# Shaping a nanobody for a ribosome hibernation promoting factor

How can a binder grip a surface where charged side chains sit among hydrophobic ones? Covering nonpolar groups is favorable, but taking water away from a charge or a backbone amide is costly unless a new partner replaces it. The strands and helix of this site on the ribosome hibernation promoting factor from Candidatus Kryptonia pose that problem. All structures and outcomes here come from computation, not measurement.

Target sequence: MAVRITGHHVEMTEQIKNYIEKEVTRLDKFFNGIIDVEVILRQDTKHNHLKEVGIMVKVYEHKLTAKATDQDILKAFDKSLTKVEKQLIKFKDKLKSHR

Starting nanobody: QVQLVESGGGLVQAGGSLRLSCAASGRTSDTSIMGWFRQAPGKEREFVAAIDLIFEITYYADSVKGRFTISRDNAKNTVYLQMNSLKPEDTAVYYCAADEPFLYSTSSSDWDYWGQGTQVTVSS

In silico complex, binder last:
């Protein structure tokens, strides 16, 4: 699993980077077939107080994307990651149903 | 919660071009993907194209690959479908669709938000 983290108009502290890397790496323990994860952190250009976090997960031949916003960048990340986890669970269940 | 309004449909001769627009309004902060489906009379609604609103990853049905281009306006929650080299088989009602974080799907039942549709008619 390869992990890329990109910031746009957002301060990327080592604490933020390490937190995100740790949380994303845990996905690999629960979901087989994750190839790549990309995380983009952005300042919302229309709402100066909001941060936006987008997460893309490549799993097998599929791509899953999620985004969330919050005033706190780590809360925005946590919300986006929760959406990704829910969709990975649905994806895993659909694979079992088609057998 | 999210409202989608299509525009740009019409009548065009085979080989011609049209550009469809879809404007999203309302609570759009959680919308991560927008796309287009189409439905010809007596047929199932079928996937045409989609674009991820964060990473700008594009997806196309095989039947439109190379002829249609999906894009977005970076300043707005608006997506476009540029349809070139149109064929009579492209005649359908075109629907804009949007979804929250969801595994990308070509199944219309997996998408939550829909516009009312715009007619595209390609004459031979």
């Amino acid at each position: 699993m390869a992990v890329r983290i990109t910031g746009h108009h957002v301060e990327m502290t080592e604490q933020i980077k390490n937190y995100i890397e740790k949380e994303v790496t845990r996905l690999d323990k629960f979901f087989n077939g994750i190839i790549d994860v990309e995380v983009i952190l952005r300042q919302d250009t229309k709402h100066n107080h909001l941060k936006e976090v987008g997460i893309m997960v490549k799993v097998y031949e599929h791509k899953l994307t999620a985004k969330a916003t919050d005033q706190d960048i780590l809360k925005a990340f946590d919300k986006s990651l929760t959406k990704v986890e829910k969709q990975l669970i649905k994806f895993k269940d659909k694979l079992k149903s088609h057998r | 919660q999210v409202q989608l309004v299509e525009s740009g449909g019409g009548l065009v001769q085979a080989g011609g071009s049209l550009r469809l627009s879809c404007a999203a309004s309302g609570r759009t902060s959680d919308t991560s993907i927008m796309g287009w489906f189409r439905q010809a009379p007596g047929k199932e609604r079928e996937f045409v194209a989609a674009i991820d609103l964060i990473f700008e990853i594009t997806y196309y049905a095989d039947s439109v690959k190379g002829r249609f281009t999906i894009s977005r306006d970076n300043a707005k929650n608006t997506v476009y479908l540029q349809m070139n080299s149109l064929k009579p088989e492209d005649t359908a009602v075109y629907y804009c669709a949007a979804d929250e974080p969801f595994l990308y799907s070509t199944s219309s039942s997996d998408w939550d938000y829909w516009g009312q549709g715009t007619q595209v008619t390609v004459s031979s």

Numbering runs sequentially along each chain, not by an antibody scheme. Each variant is made from the incumbent, the best design so far, and compared with it. CDR1, CDR2 and CDR3 are the nanobody's binding loops.

## S29→F

What happens when a CDR1 serine becomes phenylalanine?

Prediction: S29→F is expected to help, and the variant becomes the incumbent. The starting nanobody has no reliable placement on the target, whereas this one settles into a pose. F29 only grazes target K67, so its direct contacts hardly explain the gain.

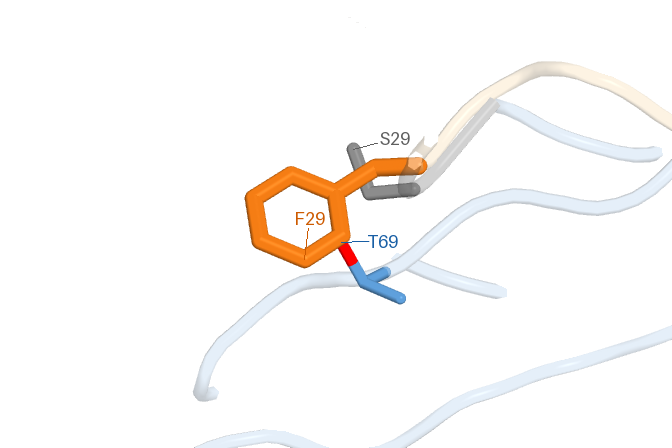
S29→F near target T69, with the old side chain in gray, the new one in orange and the target in blue. Dashes in these pictures mark polar contacts in a single prediction; the description keeps to bonds found in a majority of the models.

## I57→V

Does shortening a CDR2 isoleucine by one carbon matter?

Prediction: The substitution is predicted to be deleterious, so I57 stays. It lightly touches target M56 and K63, and with valine the pose becomes uncertain. The extra reach may matter, though such faint contacts are thin evidence.

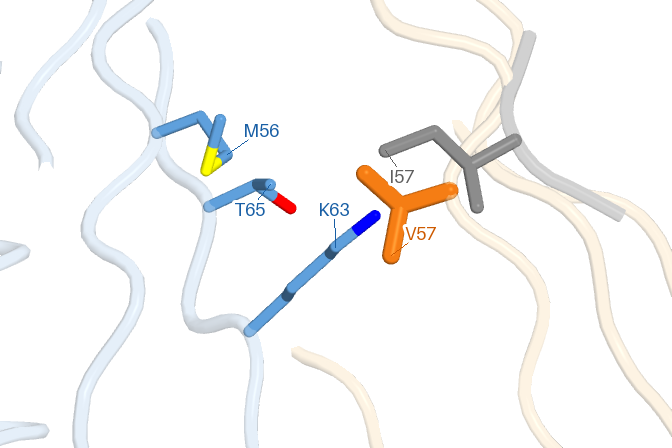
I57→V beside target M56, K63 and T65.

## T28→S/F55→S/I57→A

How do smaller side chains fare in CDR1 and CDR2?

Prediction: Together they are expected to hurt greatly, and are discarded. In the incumbent, F55 lies across target E38, I40, G54, I55, M56 and T65, while T28 brushes target K67 and I57 brushes target M56 and K63. The variant cannot be placed reliably. Loss of the ring is a plausible cause, but is not isolated here.

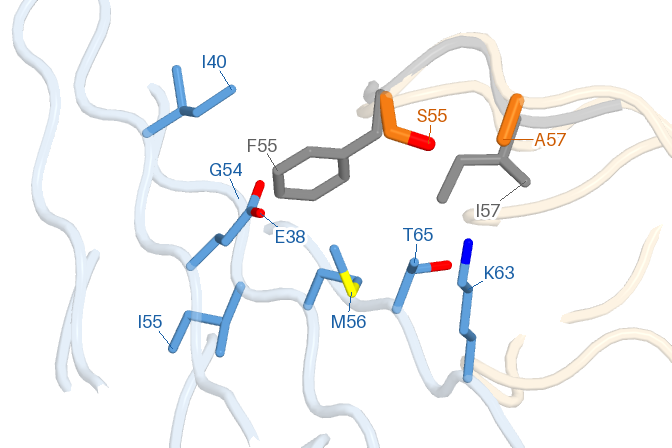
F55→S/I57→A laid onto the incumbent's pose, with target E38, I40, M56, K63 and T65.

## I57→S/P101→D/Y104→V

What follows from a serine in CDR2 with aspartate and valine in CDR3?

Prediction: This set is predicted to be strongly deleterious, and the incumbent stands. Its P101 rests against K83 and Q87 on the target helix, its Y104 shares a backbone hydrogen bond with target K63, and its I57 makes only light contact. No dependable pose survives, and the blame cannot be apportioned.

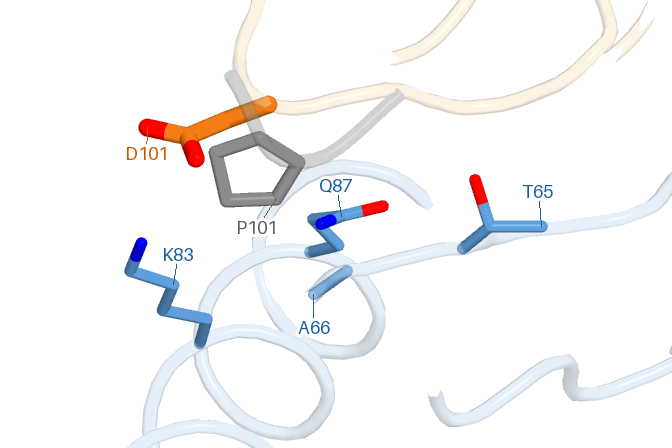
P101→D among target T65, A66, K83 and Q87.

## D52→V/F102→W/S109→D

What if CDR2 loses an acid while CDR3 gains one, along with a larger ring?

Prediction: The combination is expected to hurt badly and is dropped. Binder D52 hydrogen-bonds to target T65, F102 pairs with that residue's backbone, and S109 has no lasting partner. The variant has no settled pose. Valine cannot supply a side-chain hydrogen bond and tryptophan might crowd the pairing, but neither is tested alone.

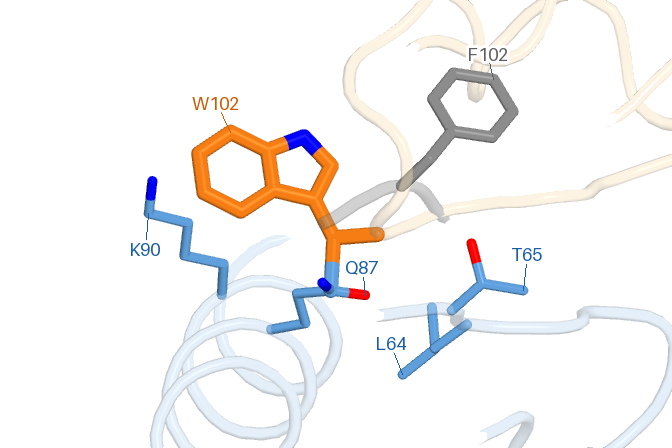
F102→W with target L64, T65, Q87 and K90.

## S32→P

How does proline fare at this CDR1 position?

Prediction: S32→P is predicted to be highly deleterious, so serine remains. S32 only skims target T65, A66 and K67, yet replacing it leaves the placement unresolved. Proline restricts the backbone and lacks an amide hydrogen, so it may distort the loop.

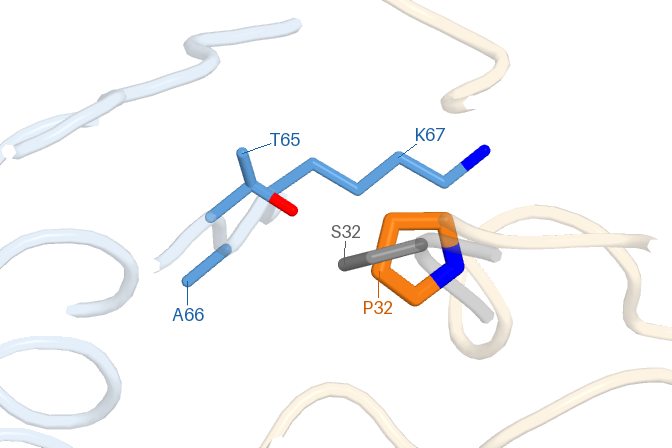
S32→P next to target T65, A66 and K67.

## P101→N

What does exchanging the CDR3 proline for asparagine do?

Prediction: It is expected to hurt, and is not kept. Proline's packing against target K83 and Q87 gives way to an uncertain pose. Together with the earlier aspartate variant, this suggests that a polar group fits poorly here.

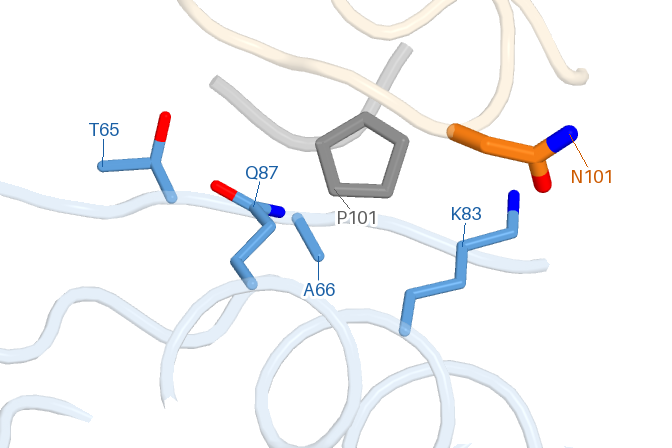
P101→N among target T65, A66, K83 and Q87.

## F55→I

What if this CDR2 residue stays hydrophobic but loses its ring?

Prediction: F55→I is predicted to be strongly deleterious, and phenylalanine stays. The ring covers the target sheet around G54, whereas isoleucine yields no trustworthy pose. Glycine has no side chain and probably leaves a shallow hollow that a flat ring fills better than a branched chain.

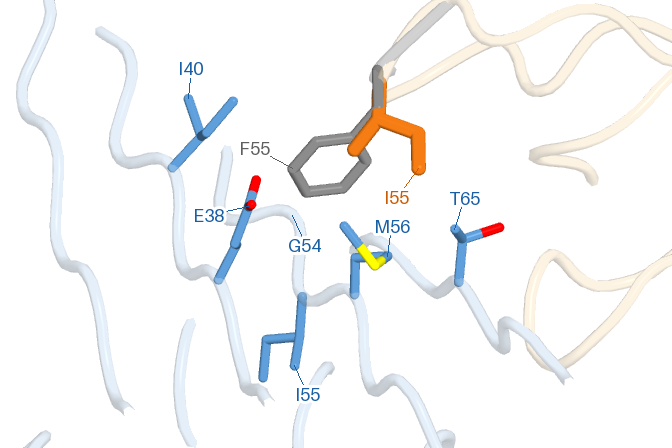
F55→I laid onto the incumbent's pose, with target E38, I40, G54, I55, M56 and T65.

## D110→Y

How does tyrosine compare with aspartate late in CDR3?

Prediction: The exchange is expected to hurt, so D110 is retained. It forms a salt bridge with target K94, which neutral tyrosine cannot reproduce, and the variant's placement is unclear. The charge pair probably helps hold the loop against the helix.

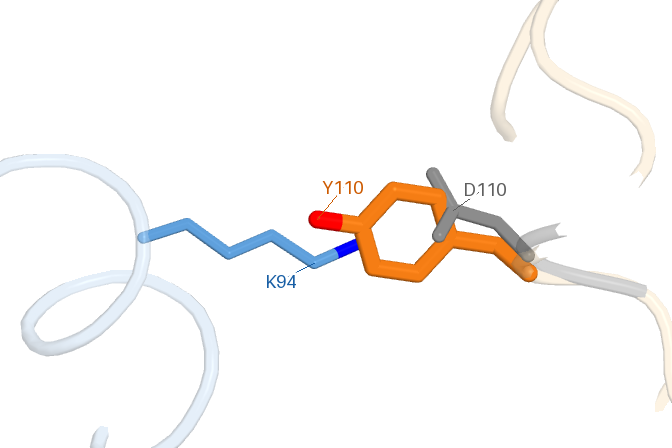
D110→Y laid onto the incumbent's pose, beside target K94.

## P101→A/Y104→S/S105→I

What comes of putting alanine, serine and isoleucine into CDR3?

Prediction: The trio is predicted to be strongly beneficial, and joins F29 in the new incumbent. Where proline met target K83 and Q87, A101 sits against target A66 and Q87. S104 keeps tyrosine's backbone pairing with target K63 and adds hydrogen bonds to target H62 and the K63 backbone. Binder S105 had no steady partner, but I105 nestles against target H62, F91 and K94, with a backbone hydrogen bond to K94.

CDR1 also gains contacts: D30 hydrogen-bonds to target T69, and S32 presses on target K67. A small polar residue beside a hydrophobic one seems to suit this meeting of strand and helix, although no substitution can claim the gain alone.

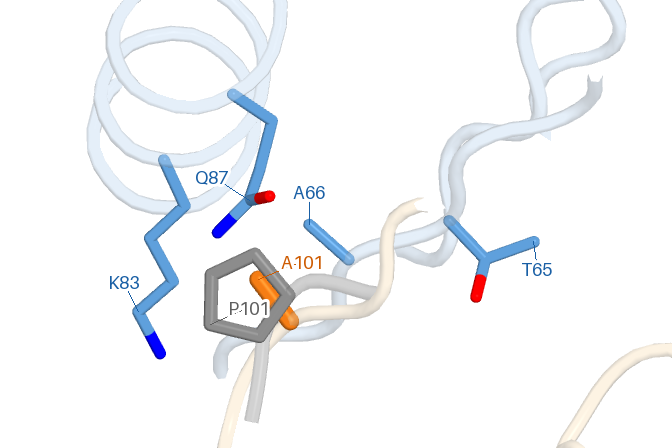
P101→A among target T65, A66, K83 and Q87.

## F55→I with the revised CDR3

Does this CDR2 substitution behave differently in the new incumbent?

Prediction: Once again it is expected to hurt greatly and is rejected. F55 covers the same patch around target G54, and isoleucine again leaves no reliable pose. The added CDR3 contacts apparently cannot make up for the ring.

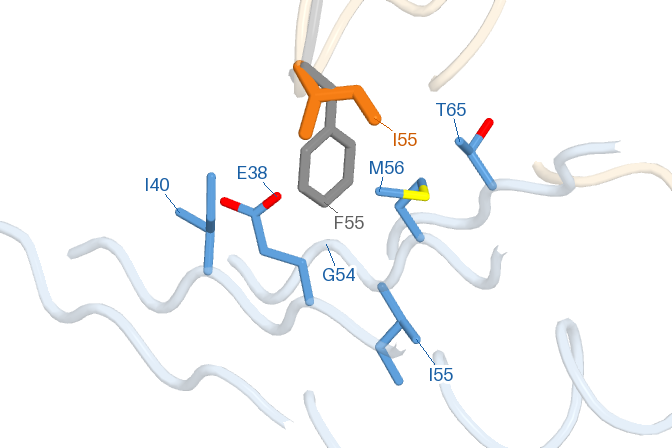
F55→I laid onto the new incumbent's pose, with target E38, I40, G54, I55, M56 and T65.

## F29→S/L103→I/I105→S

What if two original serines return and a CDR3 leucine becomes its isomer?

Prediction: The variant is predicted to be highly deleterious and is set aside. F29, which now leans on target L50 and hydrogen-bonds through its backbone to target K67, becomes a serine that just grazes target K67 and T69. Binder residue 103 keeps target L64 and F91 but trades K94 for H62. S105 retains only a faint touch on target H62, and binder D110 loses a salt bridge with target K90. Reduced hydrophobic coverage is a likely cause, with individual shares unknown.

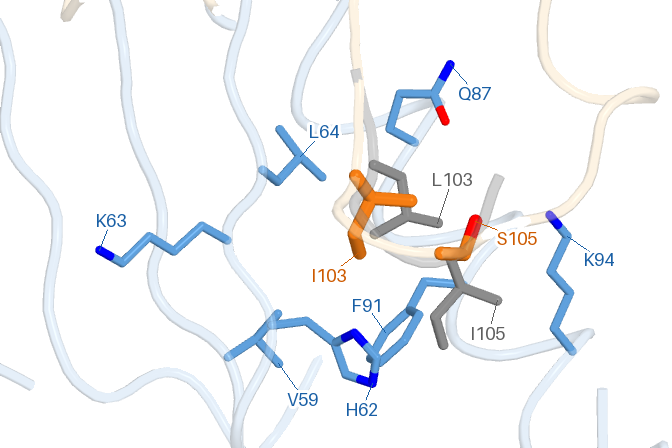
L103→I/I105→S with target H62, L64, F91 and K94.

## S104→V

How does a nonpolar side chain compare with this CDR3 serine?

Prediction: Valine is expected to hurt severely, so serine stays. The hydrogen bonds to target H62 and K63 disappear, and V104 finds no steady partner. Binder S32, I54 and Y59 also lose their packing on target K67, E52 and K63, respectively. Since tyrosine and serine both support the backbone pairing, valine's branching near the backbone may matter alongside its lack of a hydroxyl.

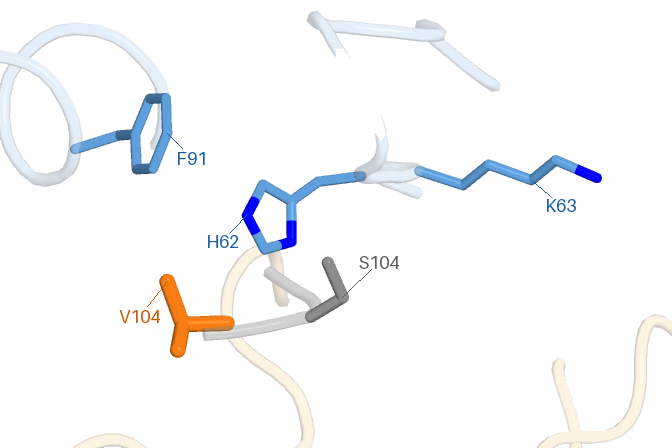
S104→V near target H62, K63 and F91.

## Y59→Q

What does glutamine do in place of a CDR2 tyrosine?

Prediction: Y59→Q is predicted to be deleterious and is not adopted. Tyrosine lies against target K63, while glutamine makes no lasting contact, and binder D30 loses a hydrogen bond to target T69. The ring may offer a better surface for lysine's hydrocarbon stem.

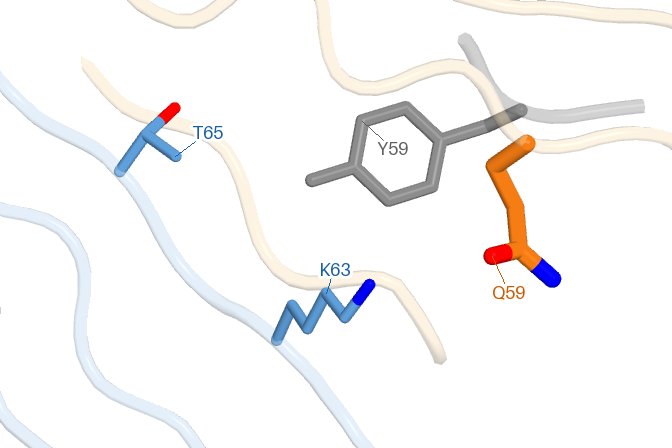
Y59→Q beside target K63 and T65.

## Y59→E/E100→N/F102→Y

What if CDR2 gains an acid while CDR3 loses one and adds a hydroxyl?

Prediction: These substitutions are expected to hurt greatly, leaving the incumbent unchanged. There, Y59 contacts target K63, E100 forms a salt bridge with target K83, and the backbones of E100 and F102 pair with target K67 and T65. The variant lacks a credible pose. Losing the salt bridge could contribute, but so could either other change.

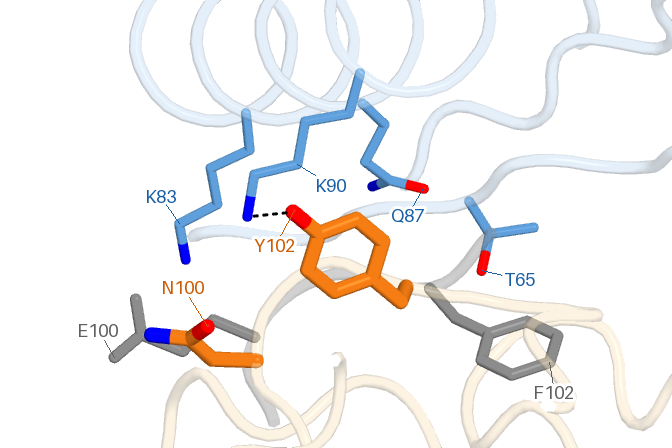
E100→N/F102→Y with target T65, K83, Q87 and K90.

## I54→M

How does an unbranched hydrophobic side chain fare here in CDR2?

Prediction: I54→M is predicted to be beneficial and is carried into the incumbent. Isoleucine contacts target E52 and K67; methionine keeps both and extends to target I40, R42, V53 and G54. Its length and flexibility probably let it follow the sheet's surface. Binder I57 now rests on target M56, although Y59 loses its packing against target K63.

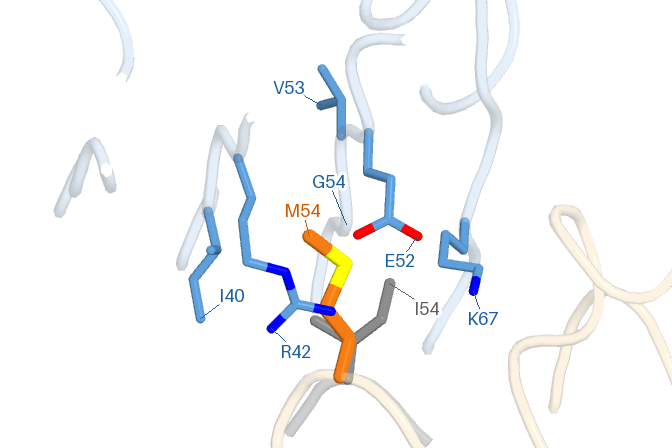
I54→M with target I40, R42, E52, V53, G54 and K67.

## E100→L

What happens when a CDR3 glutamate becomes leucine?

Prediction: E100→L is expected to hurt badly, so glutamate remains. Its salt bridge and packing with target K83 and backbone pairing with target K67 give way to a glancing touch on target Q87. Binder F29, D30 and I57 lose contacts too. New backbone hydrogen bonds link binder D30 and A75 to target K83 and K46, while binder R72 approaches the like-charged target R42. The nanobody appears to shift, suggesting that glutamate helps fix its orientation.

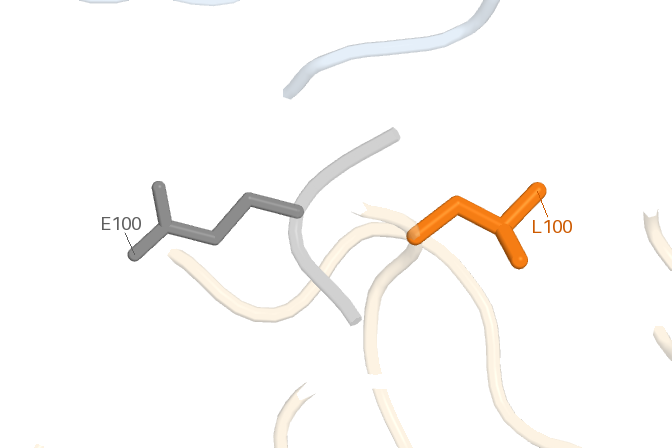
E100→L, with the incumbent laid onto the variant's pose.

## S29→F/I54→M/P101→A/Y104→S/S105→I

The best design overall is the I54→M variant, which carries all these substitutions. Together they are predicted to be strongly beneficial relative to the start, and the interface is modelled with confidence.

Final nanobody: QVQLVESGGGLVQAGGSLRLSCAASGRTFDTSIMGWFRQAPGKEREFVAAIDLMFEITYYADSVKGRFTISRDNAKNTVYLQMNSLKPEDTAVYYCAADEAFLSITSSSDWDYWGQGTQVTVSS

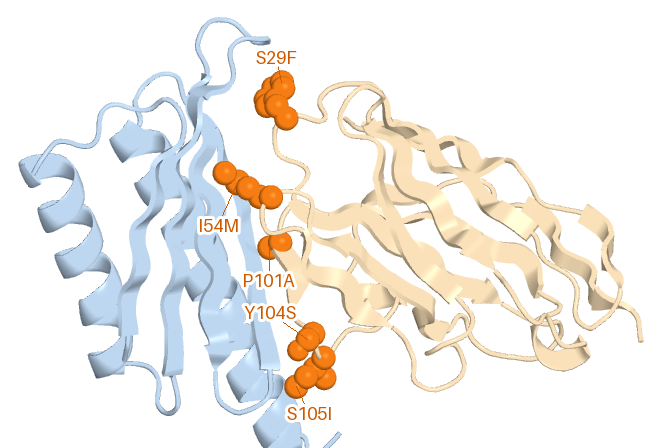
The final complex, with the target pale blue, the binder pale orange and side chains that differ from the start as orange spheres.

## What this target wants from a binder

The predictions favor a CDR3 that runs along a target strand, with binder residues 100, 102 and 104 pairing backbone to backbone with target K67, T65 and K63. Serine suits 104, and the best design has a small alanine at 101. Hydrophobic L103 and I105 cover the region around target F91, while acidic E100 and D110 meet the target helix's K83, K90 and K94.

On the sheet face, the models prefer an aromatic ring at binder position 55, flexible methionine at 54 and isoleucine at 57, with D52 hydrogen-bonding to target T65. Tyrosine is favored over glutamine at 59, though its contact does not persist in the final design. In CDR1, F29, D30 and S32 engage target L50, T69 and K67.

The predictions argue against removing the ring at binder position 55, replacing the acids at 100 or 110 with bulky neutral residues, and introducing proline at 32, asparagine at 101 or valine at 57 or 104.